The target is the sulfur carrier subunit of molybdopterin synthase from Chloroflexota, a small protein that delivers sulfur during molybdenum cofactor synthesis. Its site here was a largely hydrophobic helical surface beside a glycine-rich C-terminal tail, and the binder was a nanobody.

Target sequence: MTTVHVRLYAGLQDMIGARDIDMDLPAGATVARLREQLGQQYPVVQAFLPVLVCAVDEEYVPNEHVLREGDRVALIPPVSGGR

Starting nanobody: EVQLVESGGGLVQAGGSLRLSCAASGFTVSGTLATWYRQAPGKEREWVAAIAFDDNTYYADSVKGRFTISRDNSKNTVYLQMNSLKPEDTAVYYCNVYVEIADPFYEAYWGQGTQVTVSS

Predicted starting complex, target first:
């Protein structure tokens, strides 16, 4: 098992009732697995997944990125392009 | 040009109802992720409700059972029906919509807000 620390931004904090959560994943799990597991655990996250980007240690990563024990993962909604 | 314009705010007594509208131009609201946020004086903006790409709806615990988010695709408008209003609901309410700009990238657009004041 690999444990990662997930930081939720903007409205996701309010939706889940937490700013930070710990996720246990199978060894060798990717960001894709993390997203799937979060969406199963929190249905409101499932609704937002298409608009969220994932960052590990402040670098955007693709869904194929392999997660390591203790990684700090951020789920970030897009920044406004209008007002 | 993309615009979101909120309306329907006003002064209402506790226990009353208001319907907020968020009219969109420059894109269609069908199949988008639309949300309402609110901000009371001296507090951080907080999420209120969302209607997802598949029309499933989600609510903050503080408004569950009292507020309903919906959209009318023929009017290109997102609504927030607010019932059983409390003084704690007093805030400026903001509409926010996520629009795909390039697959898979999205951009968030915000309205200017509409004031809701609930007197006791």

Every structure and outcome below came from a prediction model rather than an experiment. Numbering is sequential along each chain, not by an antibody scheme, and all swaps were in the nanobody. Each mutant was built on, and compared with, the best so far: the working design.

The first mutant had aspartate in place of Thr35, arginine for Tyr58, phenylalanine for Tyr98 and tryptophan for Tyr109. On the target, Thr35 had touched Phe48; Tyr58 had met Pro43, Val44 and Ala47; Tyr98 had covered Phe48, Val51 and Pro78; and Tyr109 had reached Gly82. The result was a predicted loss, with no reliable binding arrangement. Two new charges against nonpolar surface may have been costly.

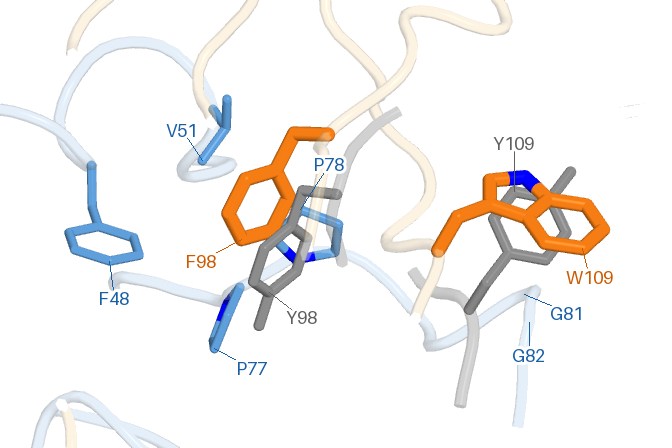
Phenylalanine for Tyr98 and tryptophan for Tyr109 near target Phe48, Val51, Pro78 and Gly82, with old side chains gray, new ones orange and target residues blue. The close-ups each come from a single predicted structure, whose polar contacts are dashed; a bond that most other predictions lack is treated as absent in the text.

Next came methionine in place of Phe53, tryptophan for Tyr58 and arginine for Tyr106. Phe53 and Tyr106 had both rested on target Pro50 and Val51, and Tyr58 on the patch around Val44. This mutant was less likely to bind, by the model, which could not place it confidently. Taking both rings off Pro50 and Val51 perhaps weakened the packing.

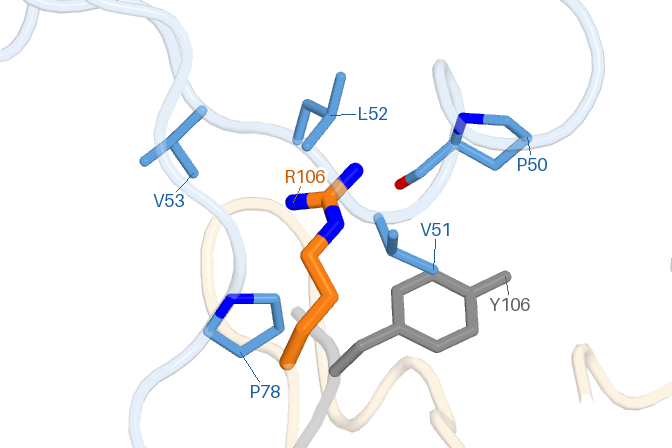
Arginine for Tyr106, laid onto the earlier design's pose, near target Pro50 and Val51.

Another mutant carried tyrosine in place of Ala50, proline for Phe53, valine for Ile101 and threonine for Ala108. Ala50 had touched target Phe48, Phe53 had covered Pro50 and Val51, Ile101 had no steady partner, and Ala108 had shared a backbone hydrogen bond with Gly81. Together they gave a predicted gain and became the working design.

Tyr50 spread across target Met15, Val44, Ala47 and Phe48 and hydrogen-bonded to Val44's backbone. Thr108 lay against Val79 and Ser80, with a backbone hydrogen bond to the latter. Pro53 only grazed Ala47, and binder residues 33, 35 and 52 each lost a contact. Tyrosine probably helped offset this by pairing a broad ring with a hydrogen-bonding tip.

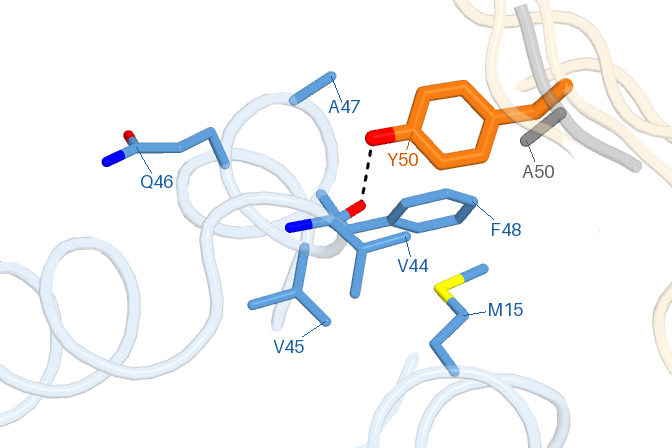
Tyrosine for Ala50 beside target Met15, Val44, Ala47 and Phe48.

Alanine then went in place of Tyr50, Pro53 and Thr108, and glycine in place of Pro104. Tyr50 and Thr108 had held the contacts just described, while the prolines had brushed target Ala47 and Pro50, respectively. The model returned a loss. Ala50 reached only Phe48, residues 53 and 104 had no steady contact, and Ala108 kept the bond to Ser80. Some neighbors regained contacts, apparently too little to replace the tyrosine's.

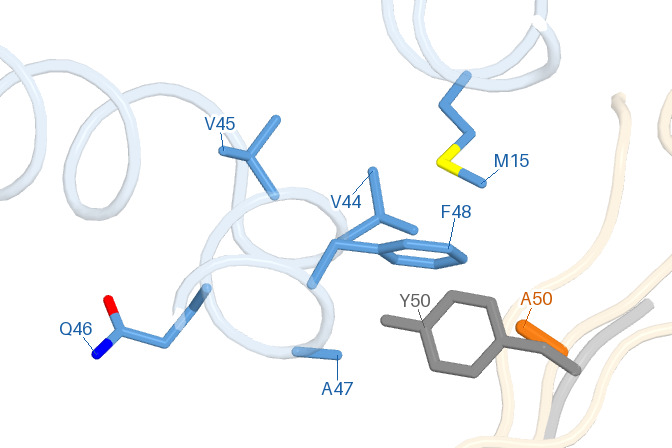
Alanine for Tyr50 beside target Met15, Val44, Ala47 and Phe48.

Leucine in place of both Thr35 and Tyr109 came with tryptophan for Tyr58. Thr35 had been grazing target Phe48, Tyr58 had packed against Val44, and Tyr109 had no lasting contact. This combination was more likely to bind, by the model, and was carried forward. Trp58 spanned Pro43 and Val44, while Leu35 and Leu109 lightly met Met15 and Gly82. Binder Leu33 regained Val51, though Tyr50 left Phe48. The wider ring plausibly helped in this setting, although it had also appeared in an earlier losing mutant.

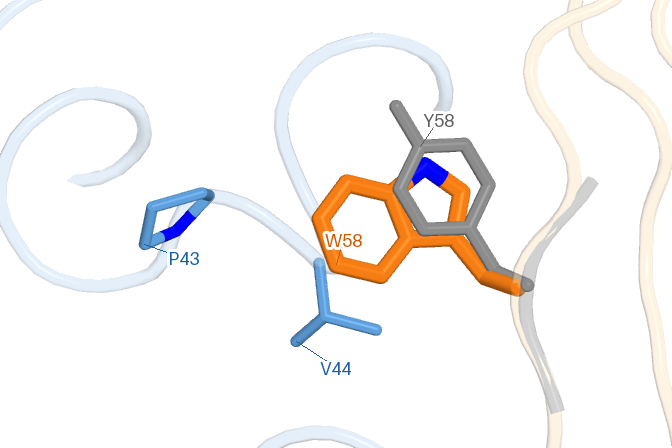
Tryptophan for Tyr58 beside target Pro43 and Val44.

The following mutant had asparagine in place of Leu35, valine for Ala52 and arginine for Glu107. The first two had skimmed target Met15 and Ala47, and Glu107 had rested on Gly81. A large predicted loss followed, without a dependable model of the complex. A polar group facing methionine or the reversed charge could have contributed.

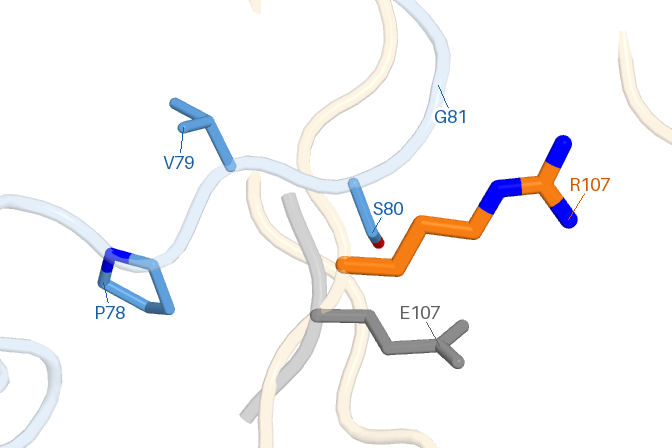
Arginine for Glu107 near target Pro78, Val79, Ser80 and Gly81.

Isoleucine in place of Tyr50 was tried with tyrosine for both Ala52 and Leu109. Tyr50 had gripped target Met15, Val44 and Ala47, while the others had just reached Ala47 and Gly82. By the model, binding became much less likely, and the placement was uncertain. Isoleucine is hydrophobic but cannot supply tyrosine's hydrogen bond, which may have mattered.

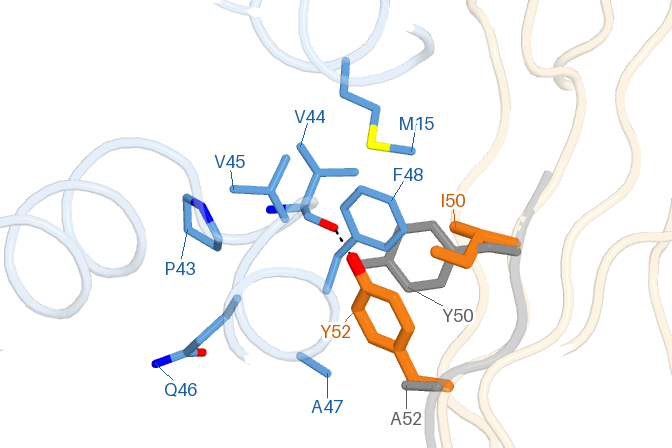
Isoleucine for Tyr50 and tyrosine for Ala52 near target Met15, Val44 and Ala47.

Another set put alanine in place of Tyr50 and Thr108, and tyrosine in place of Trp58 and Leu109. The two rings had flanked target Val44, and residues 108 and 109 had lightly touched the tail. The predicted loss was large, and no convincing complex emerged. Shrinking both rings probably stripped too much cover from the helix.

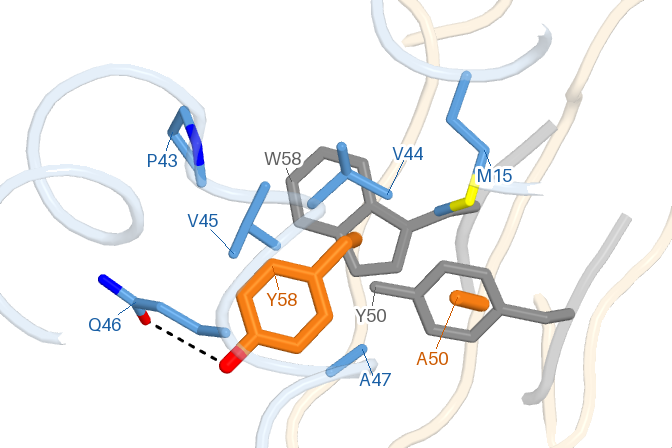
Alanine for Tyr50 and tyrosine for Trp58 near target Met15, Pro43 and Val44.

Then came tyrosine in place of Trp58, methionine for Tyr98, valine for Pro104 and asparagine for Leu109. Trp58 had covered target Pro43 and Val44, Tyr98 had bridged Phe48, Val51 and Pro78, and the others had grazed Pro50 and Gly82. This mutant was far less likely to bind, by the model, with no trustworthy placement. Flexible methionine may have been a poor substitute for a flat ring between helix and tail.

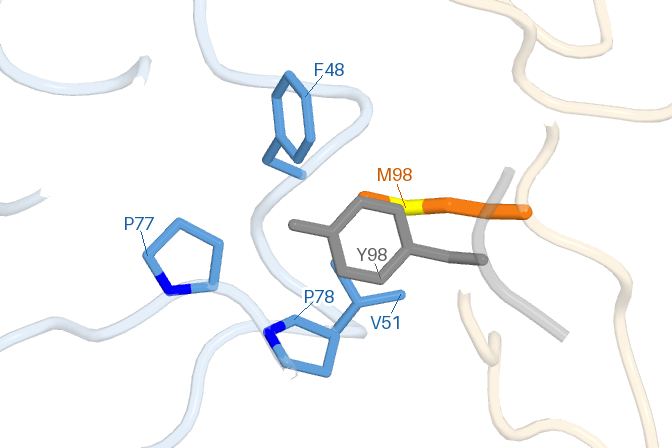
Methionine for Tyr98 near target Phe48, Val51 and Pro78.

Isoleucine in place of Leu35 was combined with asparagine for Tyr50, glycine for Tyr98 and alanine for Pro104. The tyrosines had packed broadly around target Val44 and Phe48, whereas Leu35 and Pro104 had only brushed Met15 and Pro50. The model predicted a large loss and could not settle the complex. Removing both central rings likely hollowed out the interface.

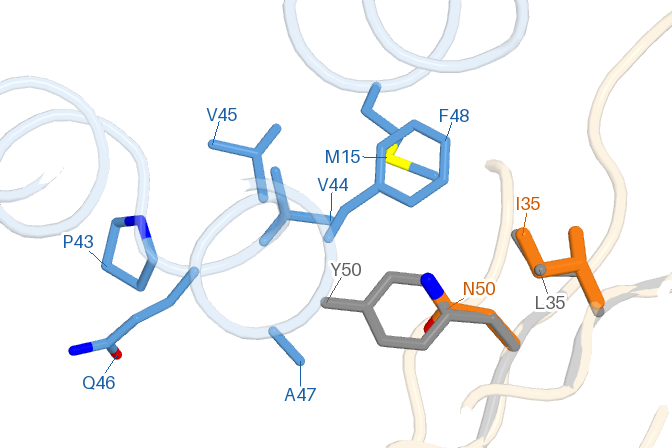
Asparagine for Tyr50 and isoleucine for Leu35, laid onto the earlier design's pose, near target Met15, Val44 and Phe48.

The next swaps were threonine in place of Leu35, tyrosine for Trp58 and serine for Thr108. Leu35 had skimmed target Met15, Trp58 had spanned Pro43 and Val44, and Thr108 had lain loosely along Pro78 to Gly81. They produced a predicted loss. Ser108 made a backbone hydrogen bond to Ser80, Thr35 grazed Phe48, and Tyr50 regained Phe48. Tyr58, however, reached only Val44, so losing Pro43 may have been part of the cost.

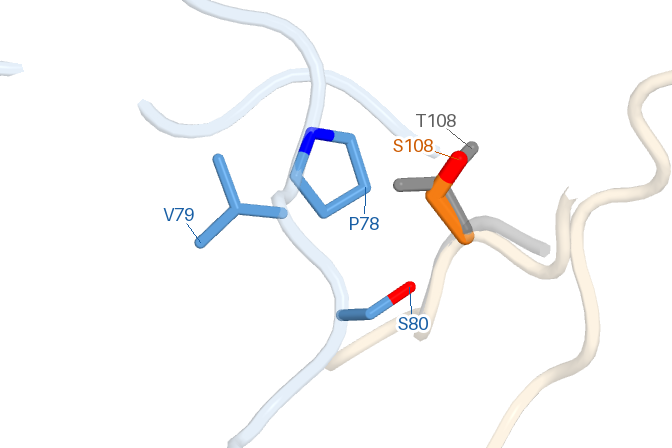
Serine for Thr108 beside target Pro78, Val79 and Ser80.

Glycine in place of Ala52 and Tyr98 arrived with arginine for Pro104 and histidine for Tyr106. Both tyrosines had packed against target Val51, Tyr98 also against Phe48 and Pro78, and the others had brushed Ala47 and Pro50. Predicted binding fell sharply, leaving no credible arrangement. The nonpolar surface around Val51 had presumably lost too much of its cover.

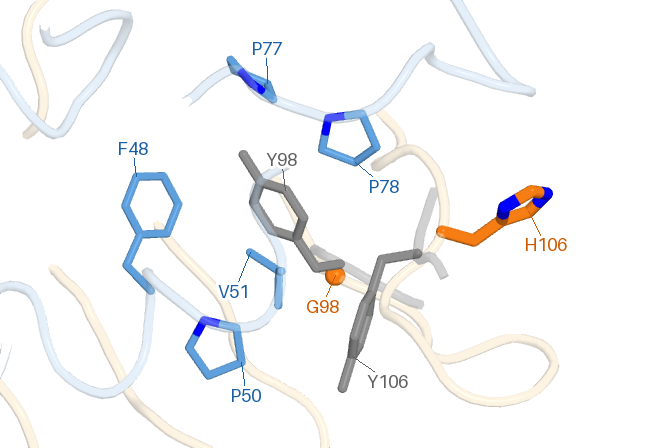
Histidine for Tyr106 and glycine for Tyr98, laid onto the earlier design's pose, near target Phe48, Val51 and Pro78.

A further mutant had tyrosine in place of Leu33, isoleucine for Ala52, phenylalanine for Tyr98 and serine for Thr108. Leu33 and Tyr98 had shared target Phe48 and Val51, with Ala52 just touching Ala47 and Thr108 the tail. It was much less likely to bind, by the model. Yet Tyr33 kept its partners and hydrogen-bonded to Ala47's backbone, Ile52 packed against Ala47, Phe98 kept its contacts, and Ser108 bonded to Ser80. Tyr50 lost its packing on Val44, but the contacts did not explain so large a drop.

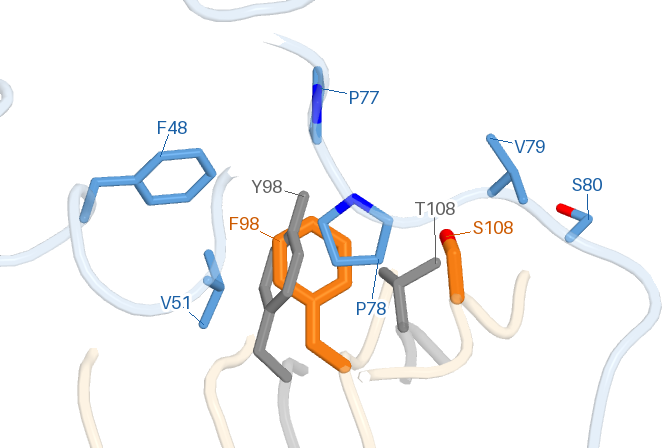
Phenylalanine for Tyr98 and serine for Thr108 near target Phe48, Val51, Pro78 and Ser80.

Lysine in place of Tyr106 was tested with serine for Thr108 and phenylalanine for Leu109. Tyr106 had rested on target Val51, and the other two had grazed the tail. The outcome was a large predicted loss. None of the new residues held a steady contact, and binder Tyr37 left target Gly11, though Leu35 gained Phe48. This stretch of the CDR3 loop seemed to have let go, perhaps because lysine suited Val51 poorly.

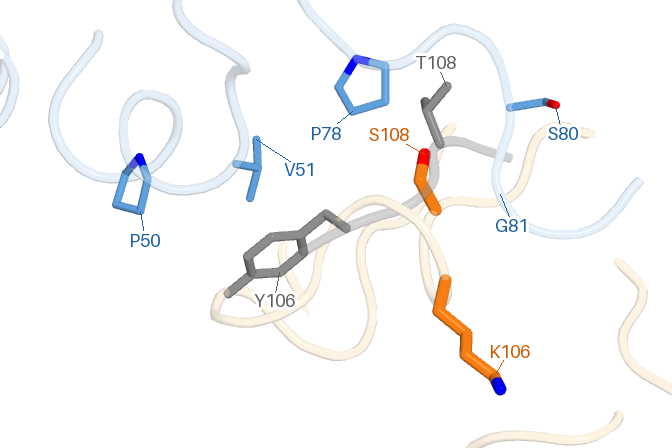
Serine for Thr108 and lysine for Tyr106 near target Val51, Pro78 and Ser80.

Isoleucine in place of Leu35 and asparagine for Tyr50 returned, now with glutamate for Tyr98. The old residues had faced target Met15, the Val44 patch and the Phe48 patch, respectively. The model judged binding far less likely and offered no firm placement. Both central rings were gone, and a charge probably faced nonpolar surface.

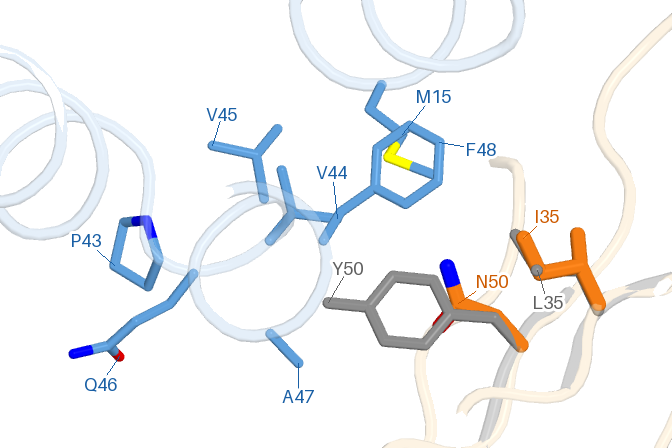
Asparagine for Tyr50 and isoleucine for Leu35, laid onto the earlier design's pose, near target Met15, Val44 and Ala47.

Another mutant used isoleucine in place of Leu33, leucine for Pro53 and lysine for Tyr98. Leu33 and Tyr98 had both pressed on target Phe48 and Val51, while Pro53 had skimmed Ala47. A large predicted loss resulted, with the complex unresolved. Lysine, like glutamate, would be expensive to bury on this hydrophobic patch.

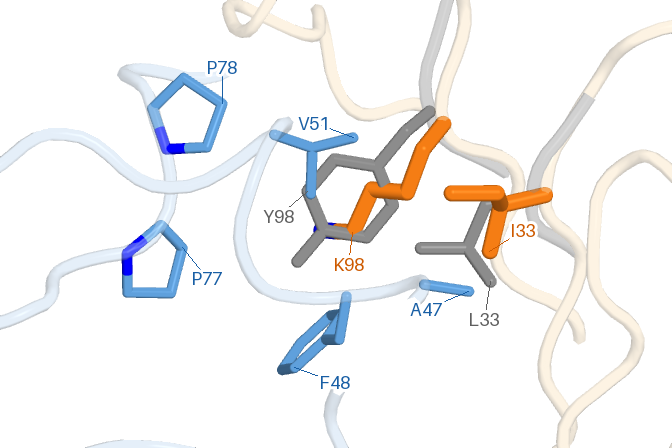
Lysine for Tyr98 and isoleucine for Leu33, laid onto the earlier design's pose, near target Phe48, Val51 and Pro78.

Isoleucine in place of Val101 came with histidine for Thr108 and tyrosine for Leu109. Val101 had no steady partner, Thr108 had brushed target Pro78 to Gly81, and Leu109 had grazed Gly82. These swaps brought a predicted gain and were kept. His108 packed against Pro78, hydrogen-bonded to its backbone and made a backbone-to-backbone bond with Gly81. Tyr109 lay on Gly81, and Ile101 stayed clear. The other two swaps merely restored starting residues, so histidine's hold on the tail was a plausible, though not isolated, cause.

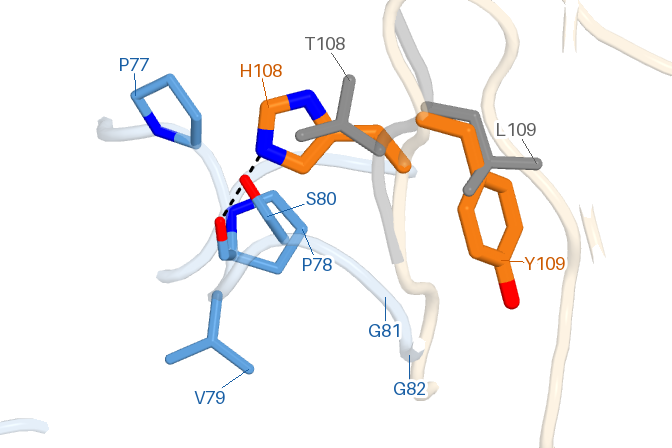
Histidine for Thr108 and tyrosine for Leu109 beside target Pro78, Gly81 and Gly82.

That mutant was the best overall, with Leu35, Tyr50, Pro53, Trp58 and His108 distinguishing it from the start. It was far more likely to bind than the starting nanobody, by the model, although confidence in its interface was only moderate.

Final nanobody: EVQLVESGGGLVQAGGSLRLSCAASGFTVSGTLALWYRQAPGKEREWVAYIAPDDNTWYADSVKGRFTISRDNSKNTVYLQMNSLKPEDTAVYYCNVYVEIADPFYEHYWGQGTQVTVSS

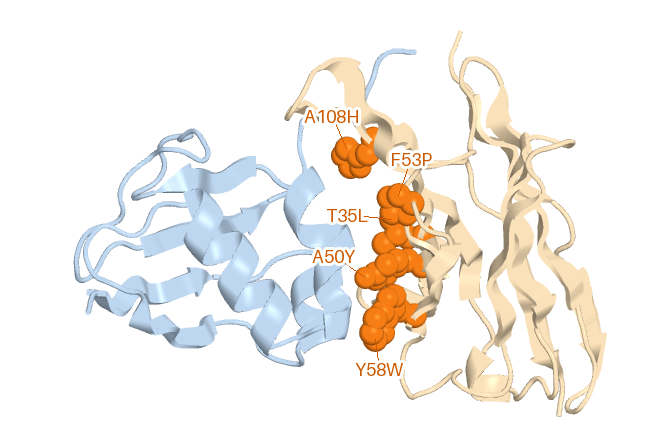
The final complex, with the target pale blue, the binder pale orange and side chains that differ from the start as orange spheres.

For this target, the predictions favored broad aromatic cover on the helices and hydrogen bonds to exposed backbone. Binder Tyr50 supplied both at target Val44, flanked by Trp58 over Pro43 and framework Trp47 over Asp14 and Met15. Around target Phe48 and Val51, they favored leucines at binder positions 33 and 35 and tyrosines at 98 and 106. Along the tail, the preferred pairing was His108, bonding to Pro78 and Gly81, with Tyr109 beside it.

The predictions disfavored new charges against the hydrophobic surface, replacing Tyr50, Tyr98 or Tyr106, and changing the small Ala52. Because swaps always came in groups, these were patterns across mutants rather than proven effects of single residues.